# Designing an antibody Fv against a DUF3592 domain-containing protein

The target is a DUF3592 domain-containing protein from Gammaproteobacteria.

Target sequence: MLAIIFSSDAFAGYNANFDGKVKRVITYTYSTQILIEVENQPTSHPECTVFGLMVIDPDTPDNIRQLVLTRLMTAYATGEVVTIGYDNKGSCVNGRMKVFRVG

Starting Fv, numbered sequentially along each chain: VH: QVQLVQSGAEVKKPGASVKVSCRASGYSFFKYFISWVRQAPGQGLEWMGWIDPPTGETDYSQKLQGRVTMTTDTSTNTVYMELRTLQSDDTAVYYCARLVVEDPKSSGGLSMDVWGQGTTVTVSS VL: DVVMTQSPLSLPVTLGQPASISCRSSQSLVNRNGHNHLNWFQQGPGQSPRRLIYKGSNRDSGVPDRFSGSGSGTDFTLKISRVEAEDVGVYYCMQHRVRYATFGGGTKVEIK

Folding the sequences together gives this model.
């Protein structure tokens, strides 16, 4: 089995993954946050307290948030199983777990 | 001024359901969750769950999972809590409270900064 | 579930004297930033609860400075430097540091 070595330094930002279909993608006209619901998302976390929707950090640069949104919308529309990367030790926004990777 | 105003007292028989309303005013209804807490006569406070008004997202205490449903009507800035299959030990004062995230960049540790006046629900046979 | 244990259950106090209420949690309430997510509420007779303290030591708006919160980790204290007649009621600690919120059993403060 060939091991895929992730760069665990500051560039990656995440240390855990799960796979699931995207169930909801939510955007707002008055906020830059993007909220998602994904099958098999974690229901416990050592730091985060709100478990229902995960968040793409509203402080993510606009061009990057748009790339992530496009990836999510395609996955939602096709019913594709995607890998979601997150930080299983921290990285919460408004109590929700942050999404670092889609795909 | 931030206010949460609840519906009036209810008397129910065992096995019935009750639906309590909580109308929010004086703040942006979409920016805060609403939590529900109950207090049986002479007893302490018991957390029931919360709802996020814009998304309808909810989380319920394990004890009440399956018996409680929370909903919203965003046209009236109102949250509803429905408790089904009532028993005598559901007799309590039911409070809604505005749920705030006190550390948004870390854990999102939650608190209840504004409370409704309470709604007495009596379940008697 | 995180168990919150308050003591004493009943606290008769002479007007003008200090009062001290203890709250202990079954697990640490500190987050990665070092903030202690412990809350204190006051409930006067026949009234709704009112928040006094959040994040262990922060007084809520309009709370008199005779109320102070302290402690860290699992052990927390609410102090009233000089009890006034309006302070009678039941005091609750509460955590919502984890998914499910839990309250302490309450401490009834009375004037003797």
């Amino acid at each position: 089995m060939l091991a895929i070595i992730f760069s665990s330094d500051a560039f990656a930002g995440y240390n855990a993954n799960f796979d699931g279909k995207v169930k909801r993608v939510i955007t707002y006209t008055y906020s830059t946050q993007i909220l998602i619901e994904v099958e098999n998302q974690p229901t416990s976390h050592p730091e985060c307290t709100v478990f229902g929707l995960m968040v793409i950090d509203p402080d993510t640069p606009d061009n990057i948030r748009q790339l992530v949104l496009t990836r999510l919308m395609t996955a939602y529309a096709t019913g594709e199983v995607v890998t979601i990367g997150y930080d299983n030790k921290g990285s919460c926004v408004n109590g929700r777990m942050k999404v670092f990777r889609v795909g | 001024q931030v206010q949460l105003v609840q519906s009036g007292a209810e008397v129910k028989k065992p096995g019935a359901s009750v639906k309590v309303s909580c109308r929010a005013s004086g703040y942006s209804f979409f920016k805060y969750f609403i939590s529900w807490v109950r207090q049986a006569p002479g007893q302490g406070l018991e957390w029931m769950g919360w709802i996020d008004p814009p998304t309808g997202e909810t989380d319920y205490s394990q004890k009440l999972q399956g018996r409680v449903t929370m909903t919203t009507d965003t046209s009236t800035n109102t949250v509803y809590m429905e408790l089904r299959t009532l028993q005598s030990d559901d007799t309590a004062v039911y409070y809604c409270a505005r749920l705030v995230v006190e550390d948004p960049k870390s854990s999102g540790g939650l608190s209840m900064d504004v409370w409704g006046q309470g709604t007495t629900v009596t379940v008697s046979s | 579930d995180v168990v919150m244990t308050q003591s004493p259950l009943s606290l008769p106090v002479t007007l003008g004297q200090p009062a001290s209420i203890s709250c202990r949690s079954s697990q640490s309430l500190v987050n990665r930033n070092g903030h202690n997510h412990l809350n204190w509420f006051q409930q006067g007779p026949g009234q709704s609860p009112r928040r006094l303290i959040y994040k262990g030591s922060n007084r809520d708006s309009g709370v008199p400075d005779r109320f102070s919160g302290s402690g860290s980790g699992t052990d927390f204290t609410l102090k009233i430097s000089r009890v006034e007649a309006e302070d009678v009621g039941v005091y609750y600690c509460m955590q919502h540091r984890v998914r499910y919120a839990t309250f302490g059993g309450g401490t009834k403060v009375e004037i003797k």

All structures and effects on binding described here are computed from predictions of the interface, not measured.

## The CDR3 loops and CDR-H2

Trial 1 makes light Arg99→Met in CDR-L3, and the modelled interaction becomes far weaker. The arginine hydrogen-bonds to the backbone of target Thr43 and lies against target Phe51. Methionine keeps a long, flexible side chain but has neither the charge nor a hydrogen-bond donor. That loss may be the cause, though the mutant has no reliable predicted pose to inspect. The starting design remains the current lead, the design on which each trial is built until another improves on it.

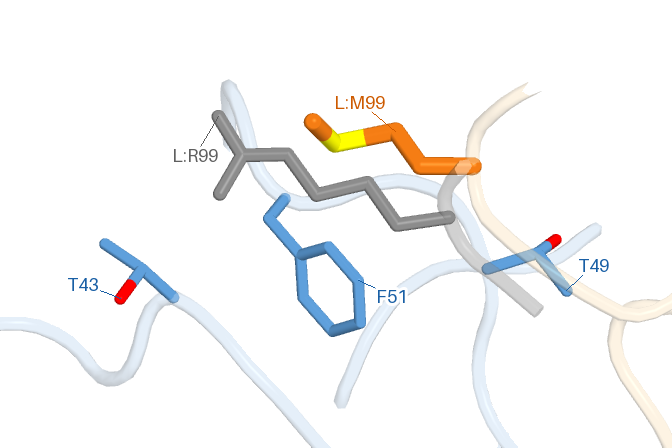
Light Arg99→Met, with the old side chain in gray, the new one in orange, and target Thr43, Thr49 and Phe51 in blue. Throughout, dashed lines are the polar contacts of just the one model drawn; the text counts only contacts that most of the models share.

In trial 2, heavy Gly108→Arg in CDR-H3 greatly weakens the modelled interaction. The glycine backbone hydrogen-bonds to target Thr49, whereas the mutant cannot be placed on the target with confidence. Glycine allows close approach and unusual backbone angles, and a long, charged side chain could interfere with either.

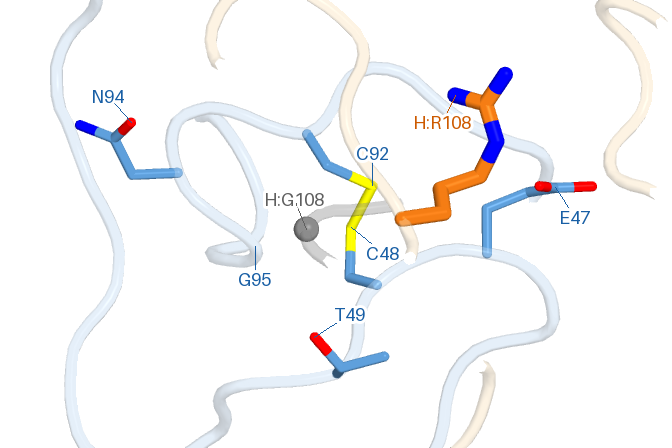
Heavy Gly108→Arg, shown with target Glu47, Thr49, Cys92 and Asn94.

Trial 3 combines heavy Thr55→Trp/Glu57→Asp/Ser107→Thr, and the modelled interaction is about unchanged. In CDR-H2, heavy Thr55 hydrogen-bonds through its backbone to target Arg24 and rests against target Ile26 and Leu53. Tryptophan retains the Ile26 contact and trades the others for packing and a hydrogen bond with target Tyr28. Heavy Asp57 keeps the salt bridge to target Arg96 but loses glutamate's hydrogen bonds to the target backbone.

In CDR-H3, heavy Thr107 meets target Glu47 as serine does, while elsewhere light Arg32 loses contact with target Gly90. Gains and losses may cancel, and none of these mutations is kept.

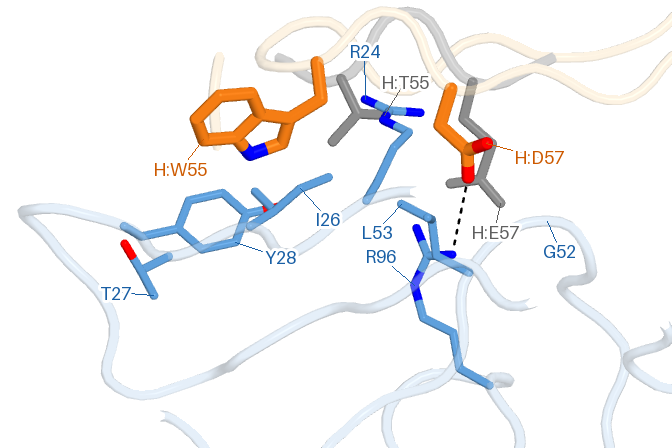
Heavy Thr55→Trp/Glu57→Asp, shown with target Arg24, Ile26, Tyr28, Leu53 and Arg96.

Trial 4 takes heavy Glu57→Asp alone, with no appreciable change in the modelled interaction. Shorter by a methylene group, aspartate no longer hydrogen-bonds to the backbone of target Gly52 and Leu53, yet it still sits against them and pairs with target Arg96. The salt bridge from heavy Lys105 to target Asp59 also disappears. This suggests that the lost bonds are dispensable while the acid's charge pairing and packing survive. The current lead keeps glutamate.

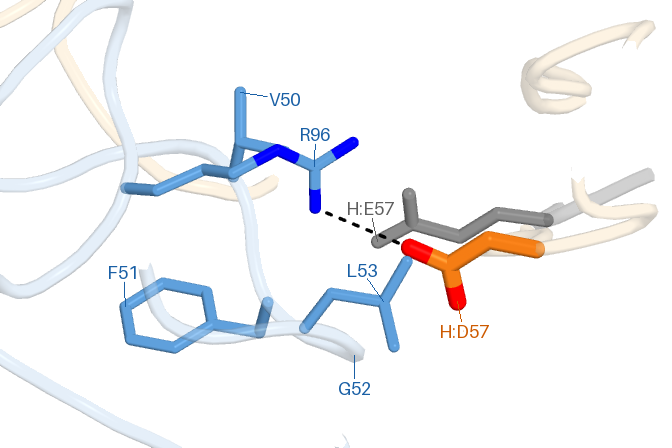
Heavy Glu57→Asp, shown with target Gly52, Leu53 and Arg96.

With heavy Ser106→Arg in trial 5, the modelled interaction stays about level. This CDR-H3 serine only grazes target Cys92, and arginine adds just a glancing contact with target Glu47, without forming a salt bridge. Light Arg97 meanwhile loses its hydrogen bond to the backbone of that glutamate. Placing opposite charges near each other does not ensure that they pair, and the mutation is set aside.

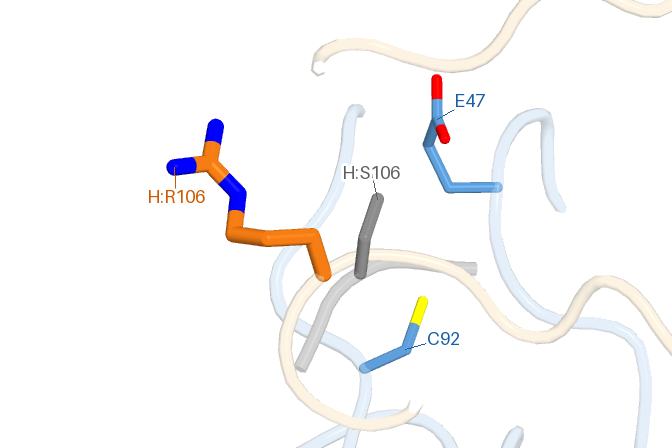
Heavy Ser106→Arg, shown with target Glu47 and Cys92.

Trial 6 introduces heavy Gly108→Ile, which leaves the modelled interaction far weaker. Where glycine offers its backbone to target Thr49, isoleucine yields no dependable pose. Since isoleucine is uncharged, charge alone is unlikely to explain the earlier arginine result. Bulk or restricted backbone geometry fits both.

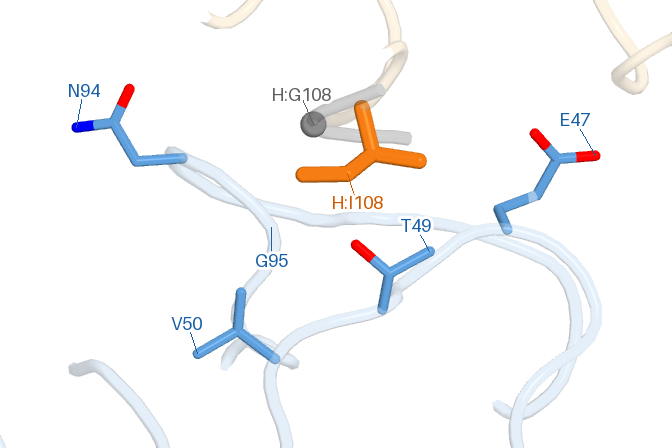
Heavy Gly108→Ile, shown with target Glu47, Thr49, Val50 and Asn94.

In trial 7, light Arg99→Lys makes the modelled interaction weaker. Lysine preserves the positive charge and the packing against target Phe51, but the hydrogen bond to the backbone of target Thr43 is gone. The setback is smaller than with methionine. A reasonable inference is that a long, positive side chain does part of the job, while arginine's guanidinium group supplies the reach and geometry for the backbone bond.

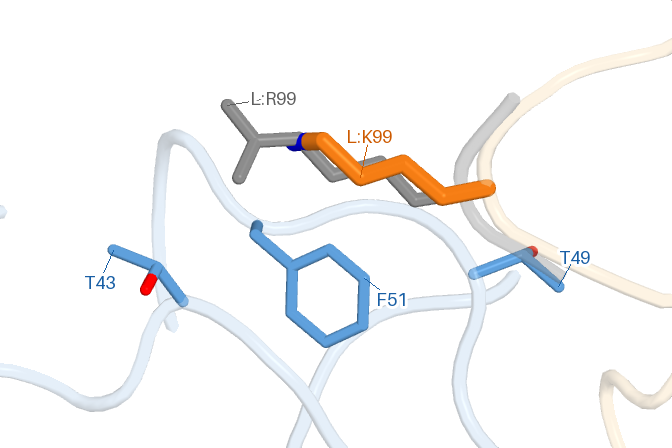
Light Arg99→Lys, shown with target Thr43, Thr49 and Phe51.

Trial 8 tests heavy Gly108→Tyr, and the modelled interaction weakens sharply. No trustworthy pose emerges, so the fate of the backbone bond to target Thr49 cannot be read. Charged, branched and aromatic replacements all fare badly, which suggests that this position needs glycine's small size or flexibility.

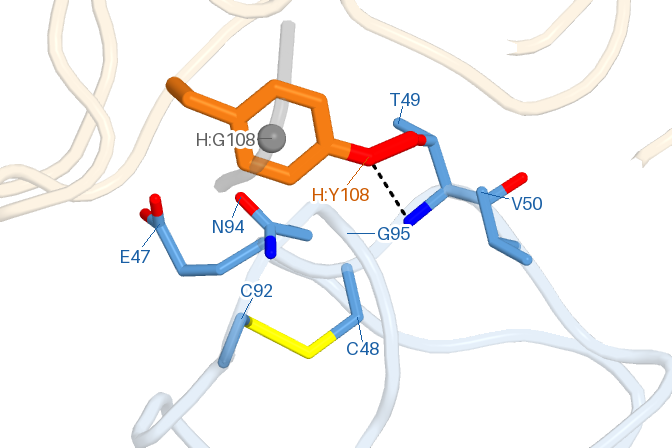
Heavy Gly108→Tyr, shown with target Glu47, Thr49, Val50, Cys92 and Asn94.

Trial 9 joins heavy Phe33→Trp/Ser107→Arg with light Arg97→Asn, and the result is a weaker modelled interaction. In CDR-H1, heavy Trp33 covers target Val50 as phenylalanine does. Heavy Arg107 gains a salt bridge to target Glu47, along with packing and a backbone hydrogen bond at target Thr49. In CDR-L3, however, light Asn97 merely brushes target Thr49, giving up arginine's salt bridge to target Glu47 and its bonds to the backbone of target Pro46 and Glu47.

Light Arg32 also loses its backbone bond to target Glu47 and its contact with target Gly90, and heavy Lys105 parts from target Asp59. The losses seem to outweigh the new salt bridge, although no single mutation can be blamed. The starting design is still the current lead.

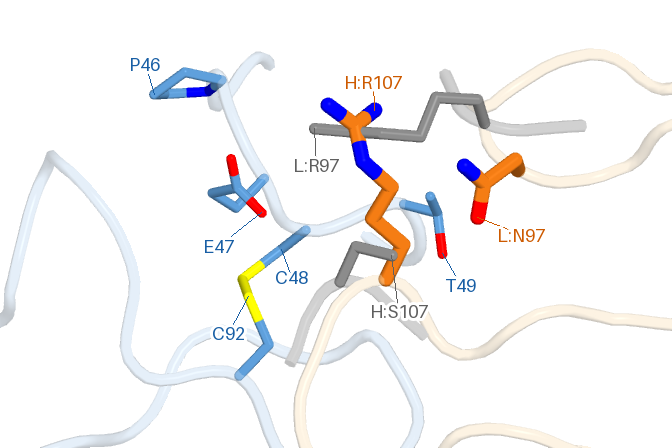
Heavy Ser107→Arg and light Arg97→Asn, shown with target Pro46, Glu47 and Thr49.

## The margins of the interface

In trial 10, light Val30→Gln in CDR-L1 makes the modelled interaction stronger. Neither residue has a persistent contact with the target, and the only change elsewhere is that light Arg97 stops packing against target Glu47 while keeping its salt bridge. The contacts do not explain the gain, though an indirect effect on the loop is possible. This variant becomes the current lead.

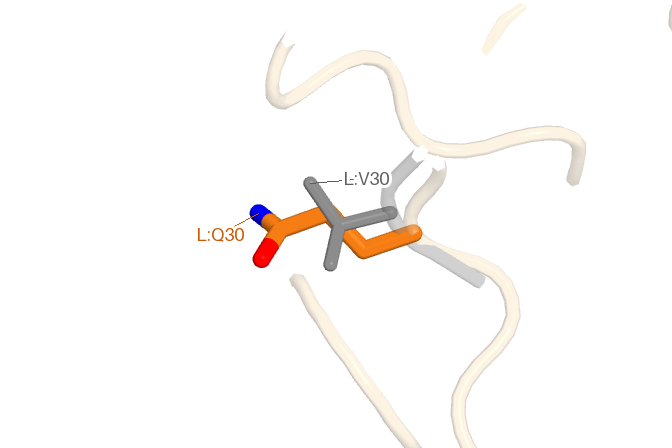
Light Val30→Gln, with no target residue near enough to be drawn.

Trial 11 makes light Tyr100→Pro in CDR-L3, and the modelled interaction gets weaker. Neither side chain engages the target steadily, but neighbouring light Arg99 loses its hold on target Thr43 and Phe51. Heavy Glu57 also loses its bond to the backbone of target Gly52. New packing, of heavy Phe30 against target Tyr30 and heavy Pro54 against target Tyr28, does not compensate. Proline restricts the backbone and lacks an amide hydrogen, so it may distort the loop that presents light Arg99.

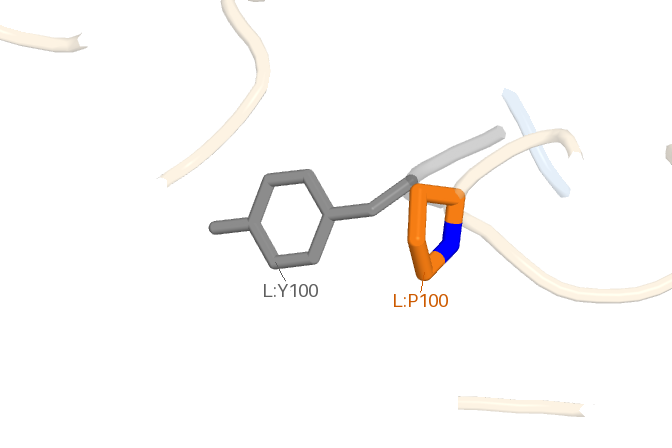
Light Tyr100→Pro, with no target residue close enough to appear.

Heavy Leu110→Thr, in trial 12, gives a much weaker modelled interaction. This CDR-H3 leucine rests against target Thr49 in the starting design but only skims target Thr49 and Val50 in the current lead. Such slight contacts do not account for so large an effect, and the mutant's pose is uncertain. Leucine may support the loop's shape in a way that the smaller, polar threonine cannot.

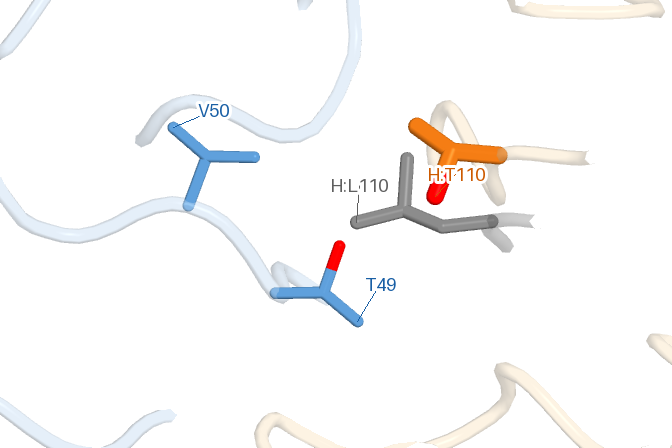
Heavy Leu110→Thr, shown with target Thr49 and Val50.

## CDR-H2 and the light-chain contacts

Trial 13 combines heavy Thr55→Ser with light Asn31→Ser/Arg97→Lys, and the modelled interaction grows stronger. Heavy Ser55 keeps the backbone bond to target Arg24 but, lacking threonine's methyl group, no longer sits snugly against target Ile26 and Leu53. Light position 31 remains in faint contact with target Glu47. Light Lys97 retains the bond to the backbone of target Pro46 and gives up the hydrogen bond and salt bridge with target Glu47.

Elsewhere, heavy Phe30 settles against target Tyr30, and light Arg32 against target Lys89. Because the mutated residues gain no contacts themselves, the benefit may come from a small shift in overall fit. It cannot be assigned to any one mutation, and all three pass into the current lead.

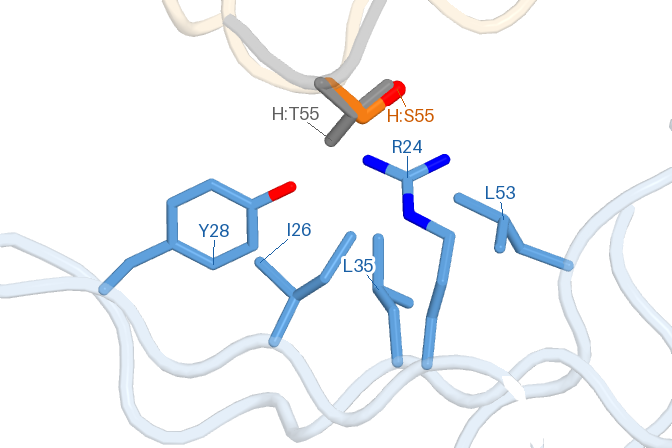
Heavy Thr55→Ser, shown with target Arg24, Ile26 and Leu53.

In trial 14, light Arg32→Lys in CDR-L1 leaves the modelled interaction essentially as it is. Lysine still lies against target Glu47 and hydrogen-bonds to it through its own backbone, but loses arginine's packing and hydrogen bond at target Lys89. Those Lys89 contacts therefore appear to contribute little. The current lead retains arginine.

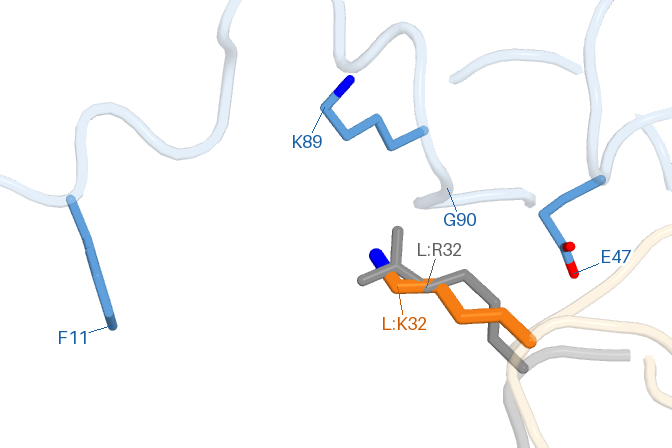
Light Arg32→Lys, shown with target Glu47, Lys89 and Gly90.

Trial 15 introduces heavy Pro54→Glu in CDR-H2, which strengthens the modelled interaction. Proline simply leans on target Tyr28. Glutamate lies against both target Tyr28 and Tyr30 and hydrogen-bonds to target Tyr30 and Gln33. Its methylene groups suit aromatic surfaces, and its carboxylate can accept bonds from hydroxyl and amide groups. These gains plausibly outweigh the loss of heavy Phe30's contact with target Tyr30 and heavy Ser55's backbone bond to target Arg24. The mutation joins the current lead.

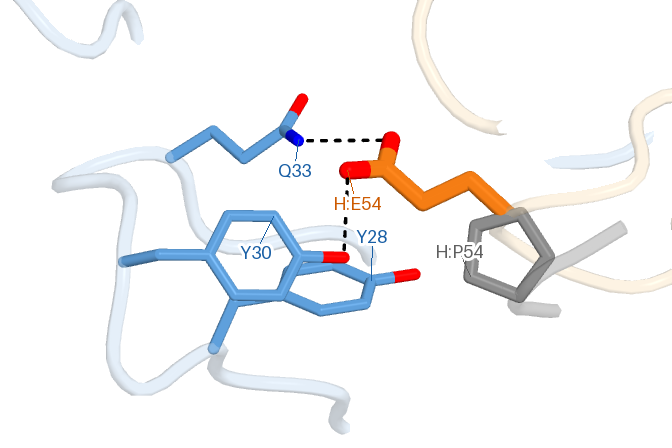
Heavy Pro54→Glu, shown with target Tyr28, Tyr30 and Gln33.

Trial 16 restores starting residues through heavy Glu54→Pro/Ser55→Thr and light Ser31→Asn, and the modelled interaction becomes far weaker. Heavy Pro54 makes only passing contact with target Tyr28 and Tyr30, and the hydrogen bonds to target Tyr30 and Gln33 vanish. Heavy Thr55 recovers its contacts with target Arg24, Ile26 and Leu53, light Asn31 stays marginal at target Glu47, and heavy Lys105 loses its salt bridge to target Asp59. Given trial 15, removing the glutamate probably explains part of the decline, but the other mutations may contribute. None is carried forward.

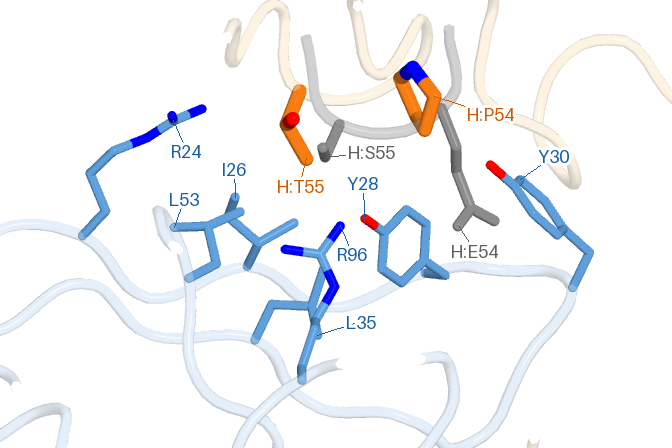
Heavy Glu54→Pro/Ser55→Thr, shown with target Arg24, Ile26, Tyr28, Tyr30 and Leu53.

With heavy Trp50→Arg in trial 17, the modelled interaction weakens. The CDR-H2 tryptophan presses against target Val50, and arginine exchanges that contact for a hydrogen bond to the backbone of target Phe51. A broad aromatic ring probably suits the nonpolar valine better than a charged group that is costly to remove from water, and tryptophan stays.

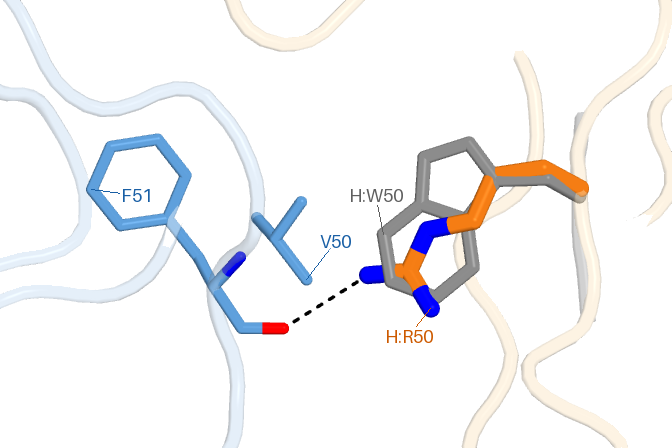
Heavy Trp50→Arg, shown with target Val50 and Phe51.

## The interface as a whole

The best design is the one from trial 15, carrying heavy Pro54→Glu/Thr55→Ser and light Val30→Gln/Asn31→Ser/Arg97→Lys. Its modelled interaction is far stronger than that of the starting Fv, and its interface is predicted with confidence.

Final Fv: VH: QVQLVQSGAEVKKPGASVKVSCRASGYSFFKYFISWVRQAPGQGLEWMGWIDPESGETDYSQKLQGRVTMTTDTSTNTVYMELRTLQSDDTAVYYCARLVVEDPKSSGGLSMDVWGQGTTVTVSS VL: DVVMTQSPLSLPVTLGQPASISCRSSQSLQSRNGHNHLNWFQQGPGQSPRRLIYKGSNRDSGVPDRFSGSGSGTDFTLKISRVEAEDVGVYYCMQHKVRYATFGGGTKVEIK

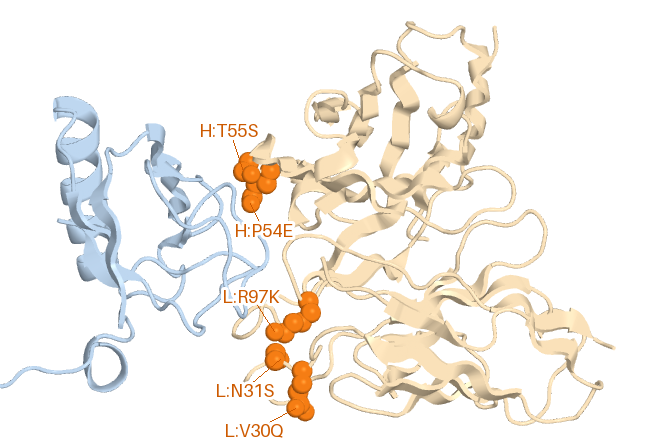
The whole final complex, with the target in pale blue, the binder in pale orange and the side chains that differ from the start as orange spheres.

The predictions favor a binder that brings acidic side chains to the target through CDR-H2. Heavy Glu54 meets target Tyr28, Tyr30 and Gln33, while heavy Asp52 and Glu57 pair with target Arg96, and aspartate serves about as well at heavy position 57. Alongside them, aromatic heavy Phe33 and Trp50 cover target Val50.

In CDR-H3, the favored arrangement relies largely on backbone hydrogen bonds, from heavy Pro104 to target Asn94, heavy Ser106 to target Cys92, and heavy Gly108 to target Glu47 and Thr49, with heavy Leu110 lying against that threonine. Light position 99 does best with arginine, which reaches target Thr43 and Phe51. Light Lys97 bonds to the backbone of target Pro46, light position 32 accepts arginine or lysine, and light position 30 prefers glutamine to valine despite lacking a steady contact.

The predictions argue against bulk at heavy position 108, threonine at heavy 110, arginine at heavy 50, methionine or lysine at light 99, and proline at light 100. They favor preserving those residues and the loop shapes they appear to support, while giving the target's tyrosine patch a side chain that can both pack and accept hydrogen bonds.